Engineer: The target is ribosome-binding factor A from Carboxydothermus hydrogenoformans. The site spans helices, strands and loops, and the binder is a 68-residue helical miniprotein.

Target: MRVLASHKHERTAQAIKEAVAAIISREVKDPRLGFVSVTKVDLARDLSQAKIYISVYGSEEDKKNSFIALNSAKGFIKGELASRVRLRIMPELYFVEDPSIEYGARIMEILEGLKKEAGENESES

Starting binder: ESPPERLARRLVEAWEKMMREFLQQALDYIKMKKASPEESKKILDWVKNFYLKSKKFVKEVVKEILSQ

Modelled complex:
Amino acid sequence: MRVLASHKHERTAQAIKEAVAAIISREVKDPRLGFVSVTKVDLARDLSQAKIYISVYGSEEDKKNSFIALNSAKGFIKGELASRVRLRIMPELYFVEDPSIEYGARIMEILEGLKKEAGENESES
Amino acid sequence: ESPPERLARRLVEAWEKMMREFLQQALDYIKMKKASPEESKKILDWVKNFYLKSKKFVKEVVKEILSQ
Repeated sequence: MRVLASHKHERTAQAIKEAVAAIISREVKDPRLGFVSVTKVDLARDLSQAKIYISVYGSEEDKKNSFIALNSAKGFIKGELASRVRLRIMPELYFVEDPSIEYGARIMEILEGLKKEAGENESES
Repeated sequence: ESPPERLARRLVEAWEKMMREFLQQALDYIKMKKASPEESKKILDWVKNFYLKSKKFVKEVVKEILSQ
């Protein structure tokens, strides 16, 4: 029971990540949007905000243009998100550059998350 | 399965999921933008290189986990 609240929050963040990634790659047709990858979603505990971490393939110009496109499409993305993910409240979306394009940092973040999850299971009493 | 083995398996599974998602995003972009064969190759080469390097790193991390 105690672990379910933590897992629900993580599942919600993952659902947002998957939905936003699909919306961006399939529905946002802005020509300023280059190839981007949604790498992480940091969802506030009260669901008021979601930081959508974006990695952009290409130049600094491609990066700037892609963020302009994403911010211009924010209202559209929120509308599509509301129809795809069951949320009690719609978080405000913030598109944030993910400076980590290195596989090592991403792998270590996954590992640390798995260790934390395992430690929580072991420490329950 | 021991706790270190379970951690290693879960790491590999999470890495595989990440790579599938990354590849799908690249394929969706190529399709939506009608990228040229040359542009598509550059994007897919980037994904492939990321995959190969991250696979080597995951193998080393798994080895370290299992040596505990």

Analyst: Every structure and binding change here is a computational prediction, not a measurement.

Engineer: Round one is F22M. Binder Phe22 rests on target Phe35 and Ser37. Any binding penalty?

Analyst: None predicted, and no bonus either. Methionine only grazes those residues and target Arg106, so the ring seems dispensable. The starting design remains the current lead.

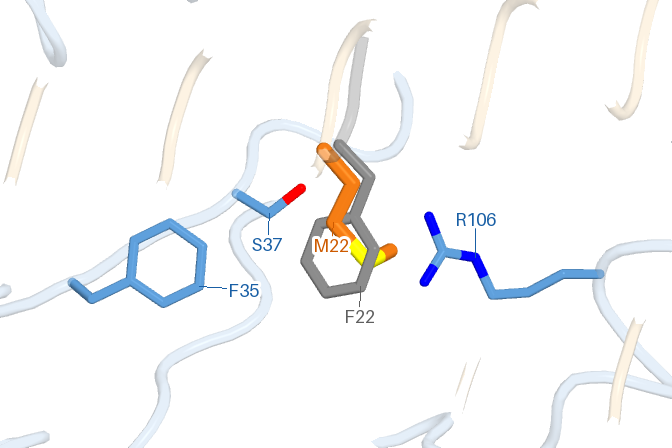
F22M near target Phe35, Ser37 and Arg106, with the old side chain gray, the new one orange and target residues blue. Throughout, dashed lines are the polar contacts of just the one model drawn; some don't hold up in repeat predictions, and the text doesn't count them.

Engineer: Binder Ala26 also touches target Phe35. Does A26K make the binder stick better?

Analyst: No, predicted binding worsens. The model cannot place this variant confidently, but a long, charged side chain may fit poorly against that ring.

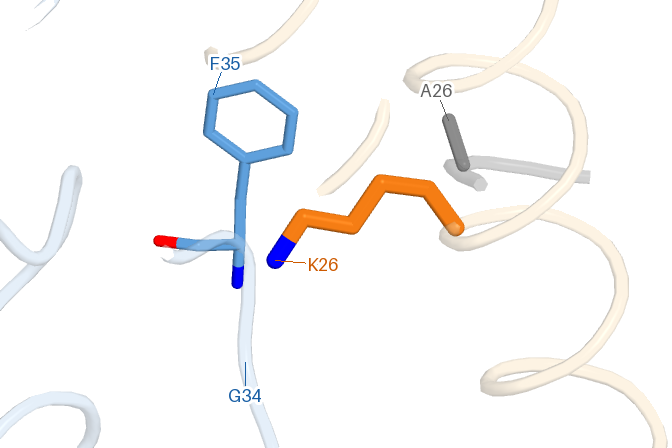
A26K near target Gly34 and Phe35.

Engineer: Binder Phe50 lies against target Tyr103 and Arg106. What is the net effect of F50E?

Analyst: Essentially none is predicted. Glutamate keeps Tyr103, which gains binder Met18 but loses binder Lys53 and Phe57. Position 50 apparently tolerates a polar residue.

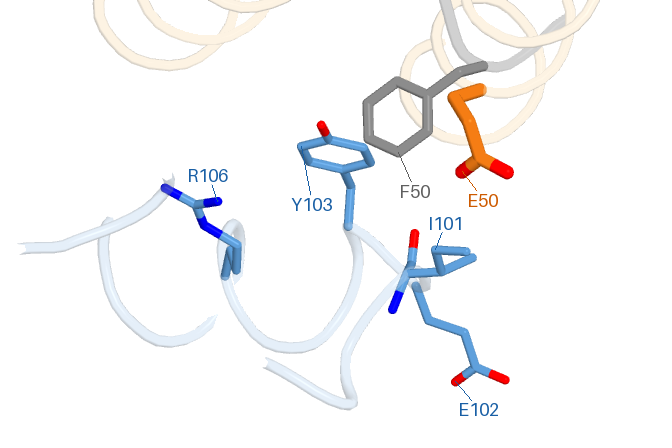
F50E near target Tyr103 and Arg106.

Engineer: Binder Met32 meets target Ser25, Arg26 and Val28. Is M32F a help or a hindrance?

Analyst: A large predicted help, making this the current lead. Phenylalanine touches only Arg26, while binder Lys33 shifts its hydrogen bonding toward the backbone of target Ile24 and Val28. A flat, rigid ring may suit the arginine and steady this end of the helix.

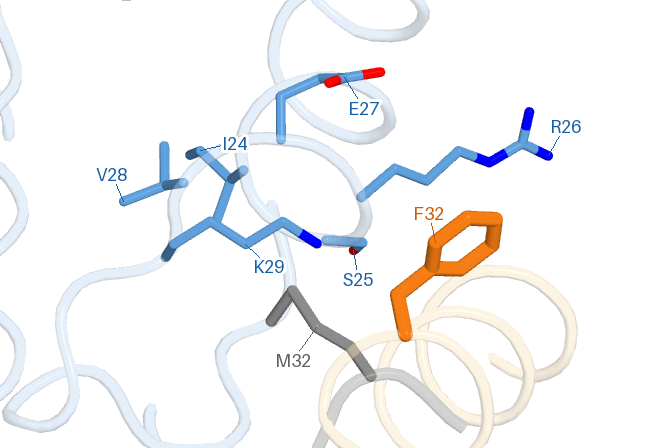
M32F near target Ser25, Arg26 and Val28.

Engineer: Back to binder Ala26, against target Phe35. Any penalty from A26I?

Analyst: Yes, a large predicted one. Isoleucine still touches Phe35, but binder Trp15, Phe22 and Ile43 lose target Ile107, Ser37 and Tyr57, respectively. As with lysine, extra bulk probably pushes the partners apart.

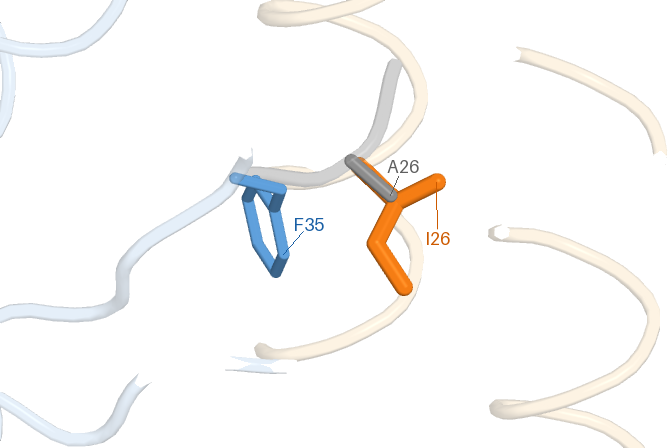
A26I beside target Phe35.

Engineer: Binder Glu21 bonds to target Gln14 and Lys17, Phe22 touches target Phe35 and Ser37, and Ser54 meets target Tyr103. Do E21A, F22W and S54T together improve binding?

Analyst: No, the prediction is worse. Tryptophan reaches target Ser37, Thr39 and Ser55, and threonine adds target Ile107, but alanine makes no lasting contact. Losing Glu21's hydrogen bond and salt bridge could matter, though no mutation is isolated.

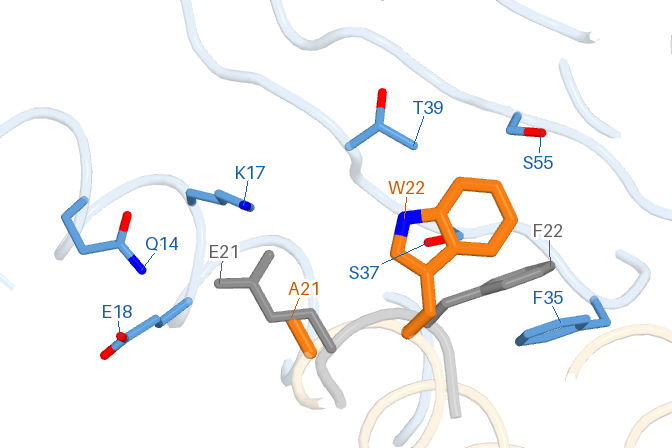
F22W and E21A near target Gln14, Lys17, Phe35 and Ser37.

Engineer: Binder Phe50 now touches target Ile101 and Tyr103. What is the net effect of F50R?

Analyst: A predicted gain, so it joins the current lead. Arginine keeps Tyr103 and hydrogen-bonds to target Ser55, which binder Trp46 now touches too. Its reach and polar tip probably let it link the two.

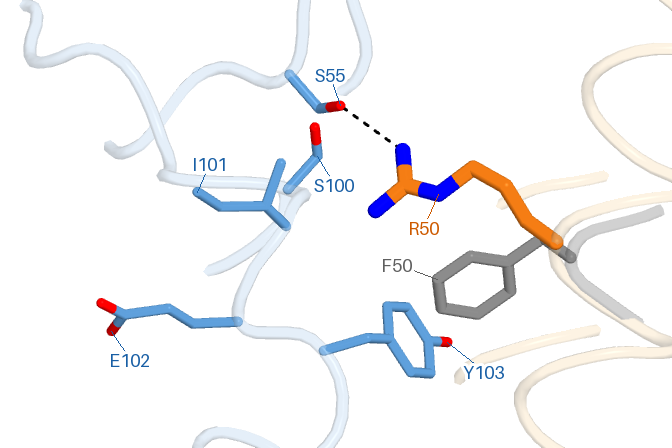
F50R near target Ser55, Ile101 and Tyr103.

Engineer: Binder Pro37 has no lasting target contact. Your verdict on P37K?

Analyst: Neither help nor hindrance in the model. Lysine also stays clear of the target, which likely explains it.

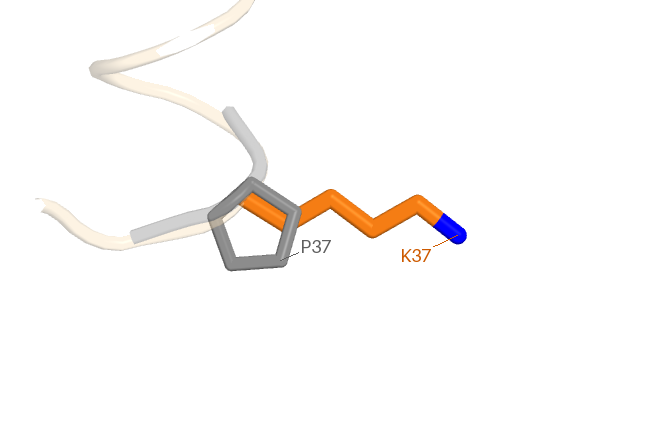
P37K, with no target residue close enough to draw.

Engineer: Binder Lys53 is also out of contact in the current lead. Any penalty from K53N?

Analyst: No predicted penalty or bonus. Asparagine finds no partner either, and the current lead stands.

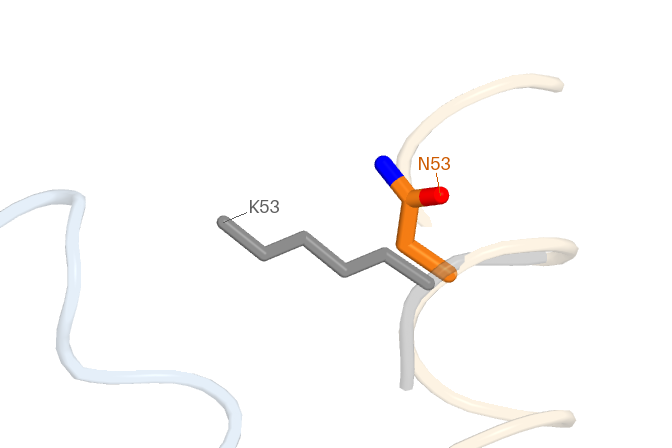
K53N, with no target residue near enough to show.

Engineer: Binder Phe32 rests on target Arg26, Lys34 is free, and Arg50 engages target Ser55 and Tyr103. Do F32K, K34G and R50V tighten binding?

Analyst: No, they are predicted to weaken it. Lys32 hydrogen-bonds to the backbone of target Ile24 and Val28, glycine has no steady partner, and valine merely brushes target Glu102. Binder Trp46 also loses target Ser55 and Val56. Removing two previously favorable residues may explain it, but their shares are unknown.

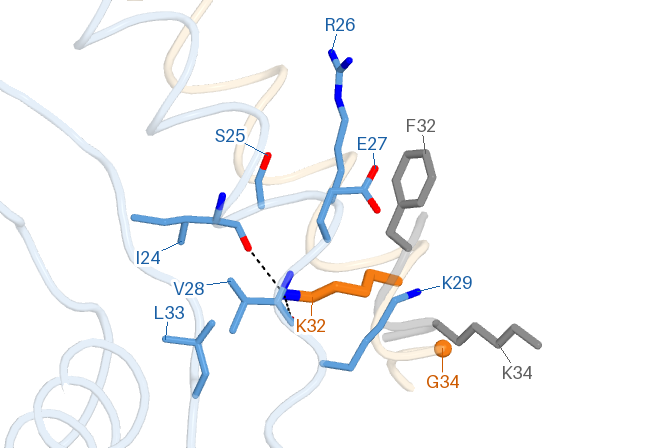
F32K and K34G near target Ile24, Arg26 and Val28.

Engineer: Binder Leu7 touches target Leu111, Leu114 and Lys115, Gln25 hydrogen-bonds to target Ser37 and the Val38 backbone, and Ser54 meets target Tyr103. What do L7S, Q25V and S54V do together?

Analyst: They bring a large predicted loss, with no reliable bound structure. Serine is small and polar for a hydrophobic patch, and valine cannot make glutamine's hydrogen bonds, but any of the mutations could be responsible.

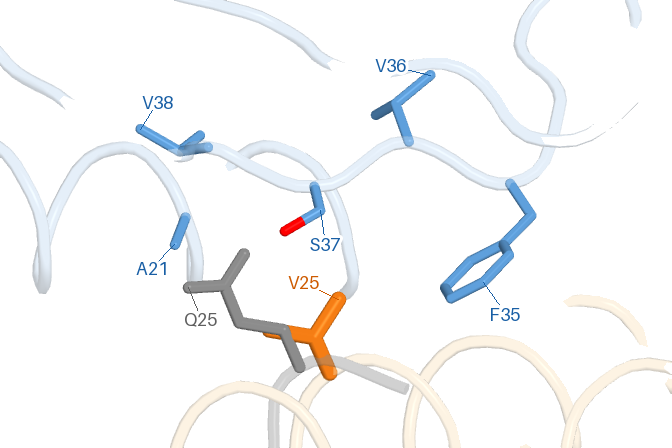
Q25V near target Ala21, Ser37 and Val38.

Engineer: Binder Lys17 just grazes target Gln14. Does K17L help or hinder?

Analyst: Neither, by prediction. Leucine makes no persistent contact, suggesting a peripheral position.

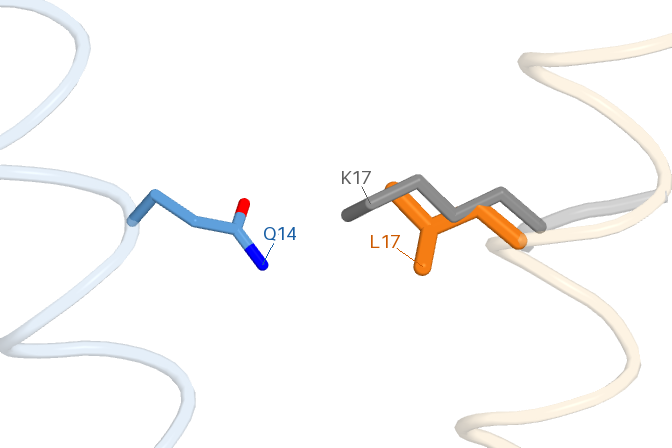
K17L near target Gln14.

Engineer: Binder Phe22 touches target Phe35 and Ser37, while binder Lys53 and Glu60 have no steady partners. Any penalty from combining F22M, K53N and E60K?

Analyst: None; the model gives a bonus, and all three enter the current lead. Met22 keeps Ser37, and Asn53 and Lys60 stay free. Binder Gln25 gains target Phe35, and binder Lys33 regains the target Val28 backbone, but both also happened in neutral rounds. F22M and K53N were neutral separately and E60K is never isolated, so the cause is unclear.

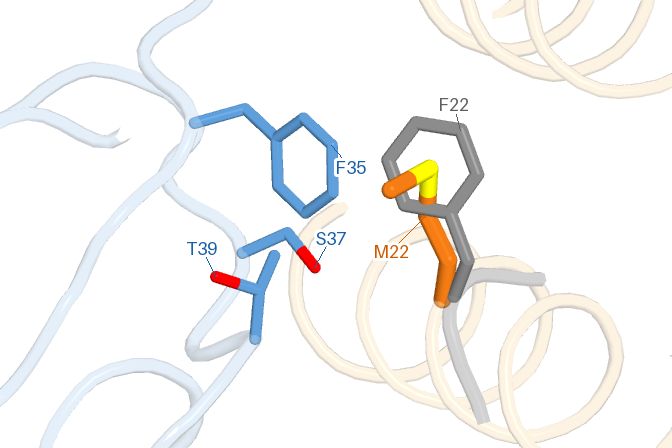
F22M near target Phe35, Ser37 and Thr39.

Engineer: Binder Phe57 covers target Gly104, Ile107 and Met108. Does F57I strengthen binding?

Analyst: No, predicted binding stays roughly level. Isoleucine loses Met108 but keeps the others, so a smaller hydrophobic group seems sufficient. Phe57 stays.

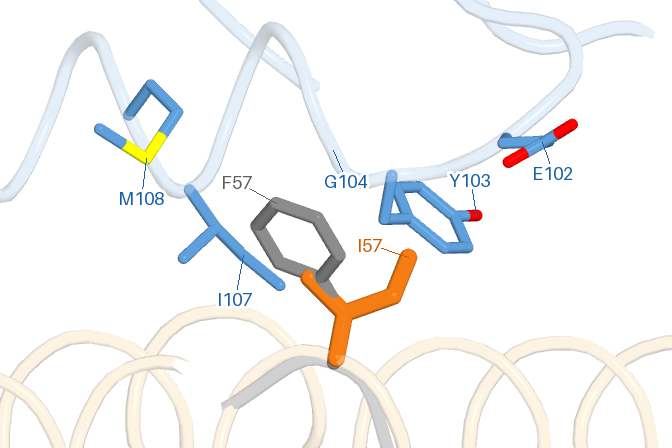
F57I near target Gly104, Ile107 and Met108.

Engineer: Binder Trp46 spans target Phe35, Ser55, Val56 and Tyr57. What is the net effect of W46Y?

Analyst: A predicted loss. Tyrosine keeps both aromatic neighbors and hydrogen-bonds to Ser55, but loses Val56. Tryptophan's broader ring probably covers this surface better.

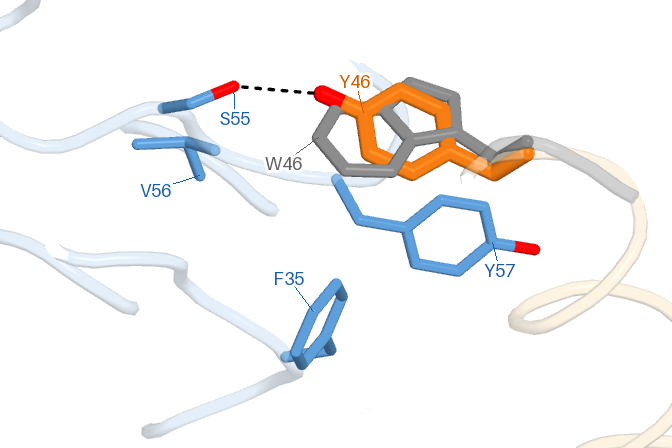
W46Y near target Phe35, Ser55, Val56 and Tyr57.

Engineer: Binder Arg10 touches target Leu114 and forms a salt bridge with target Glu117. Your verdict on R10M?

Analyst: Neutral in the model. Methionine keeps Leu114 without the salt bridge, which apparently contributes little. Arg10 stays.

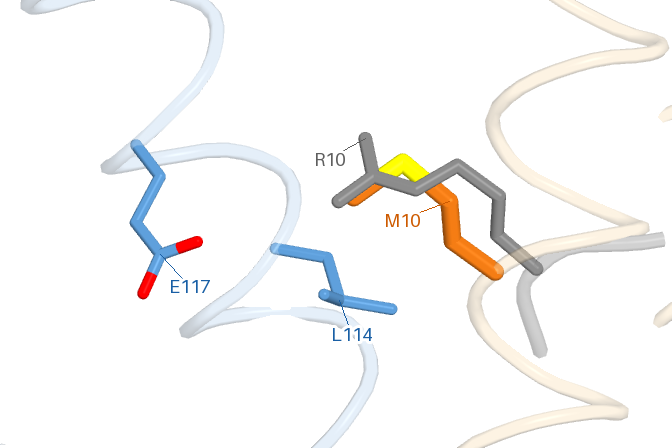
R10M near target Leu114 and Glu117.

Engineer: Binder Phe32 rests on target Arg26, Trp46 on the target surface around Val56, and Arg50 on target Ser55 and Tyr103. Any penalty from F32K, W46Y and R50H together?

Analyst: Yes, a large one is predicted. Lys32 again bonds to the target backbone, Tyr46 loses Val56, and His50 keeps Tyr103 without bonding to Ser55. W46Y was unfavorable alone, and the others may add to that, perhaps partly because Lys32 sits beside positively charged target Arg26 and Lys29.

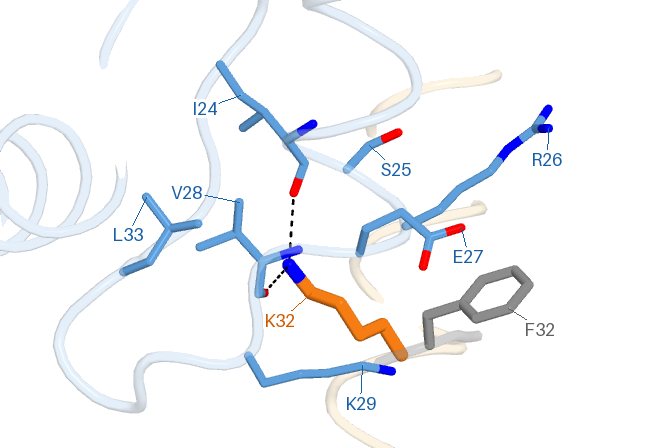
F32K near target Ile24, Arg26, Val28 and Lys29.

Engineer: With binder Phe32 against target Arg26, does reverting it through F32M improve binding?

Analyst: No, predicted binding drops. Methionine still touches Arg26, but binder Lys33 loses its bond to the target Ile24 backbone, and binder Met18 and Arg50 slip off target Tyr103. This supports the idea that the ring steadies the interface.

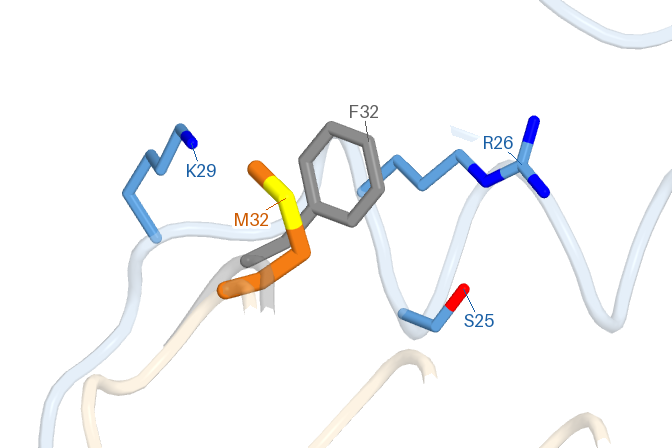
F32M near target Ser25, Arg26 and Lys29.

Engineer: Which design comes out best overall?

Analyst: The one carrying F22M, M32F, F50R, K53N and E60K. It has a confidently modelled interface and is predicted to bind far better than the start.

Its sequence: ESPPERLARRLVEAWEKMMREMLQQALDYIKFKKASPEESKKILDWVKNRYLNSKKFVKKVVKEILSQ

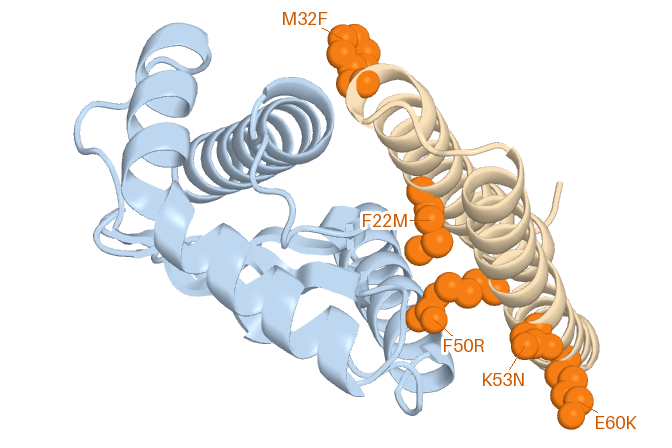
The whole final complex, with the target pale blue, the binder pale orange and side chains that differ from the start as orange spheres.

Engineer: So what does this target want from a binder?

Analyst: The predictions favor phenylalanine at binder position 32 against target Arg26, tryptophan at 46 across target Phe35 and Ser55 to Tyr57, and arginine at 50 linking target Ser55 and Tyr103. Binder position 26 should stay small beside target Phe35.

Hydrophobic binder residues Leu7, Leu11, Trp15, Phe57 and Val58 cover the target helix around Ile107 and Leu111, while binder Glu21, Gln25 and Lys33 supply polar bonds. These look worth keeping, though most were never changed alone. Binder positions 10, 17, 22, 37, 53 and 57 tolerate the single substitutions tried.

The predictions argue against bulk at 26, a smaller ring at 46, and giving up the ring at 32, even for a side chain that makes more contacts.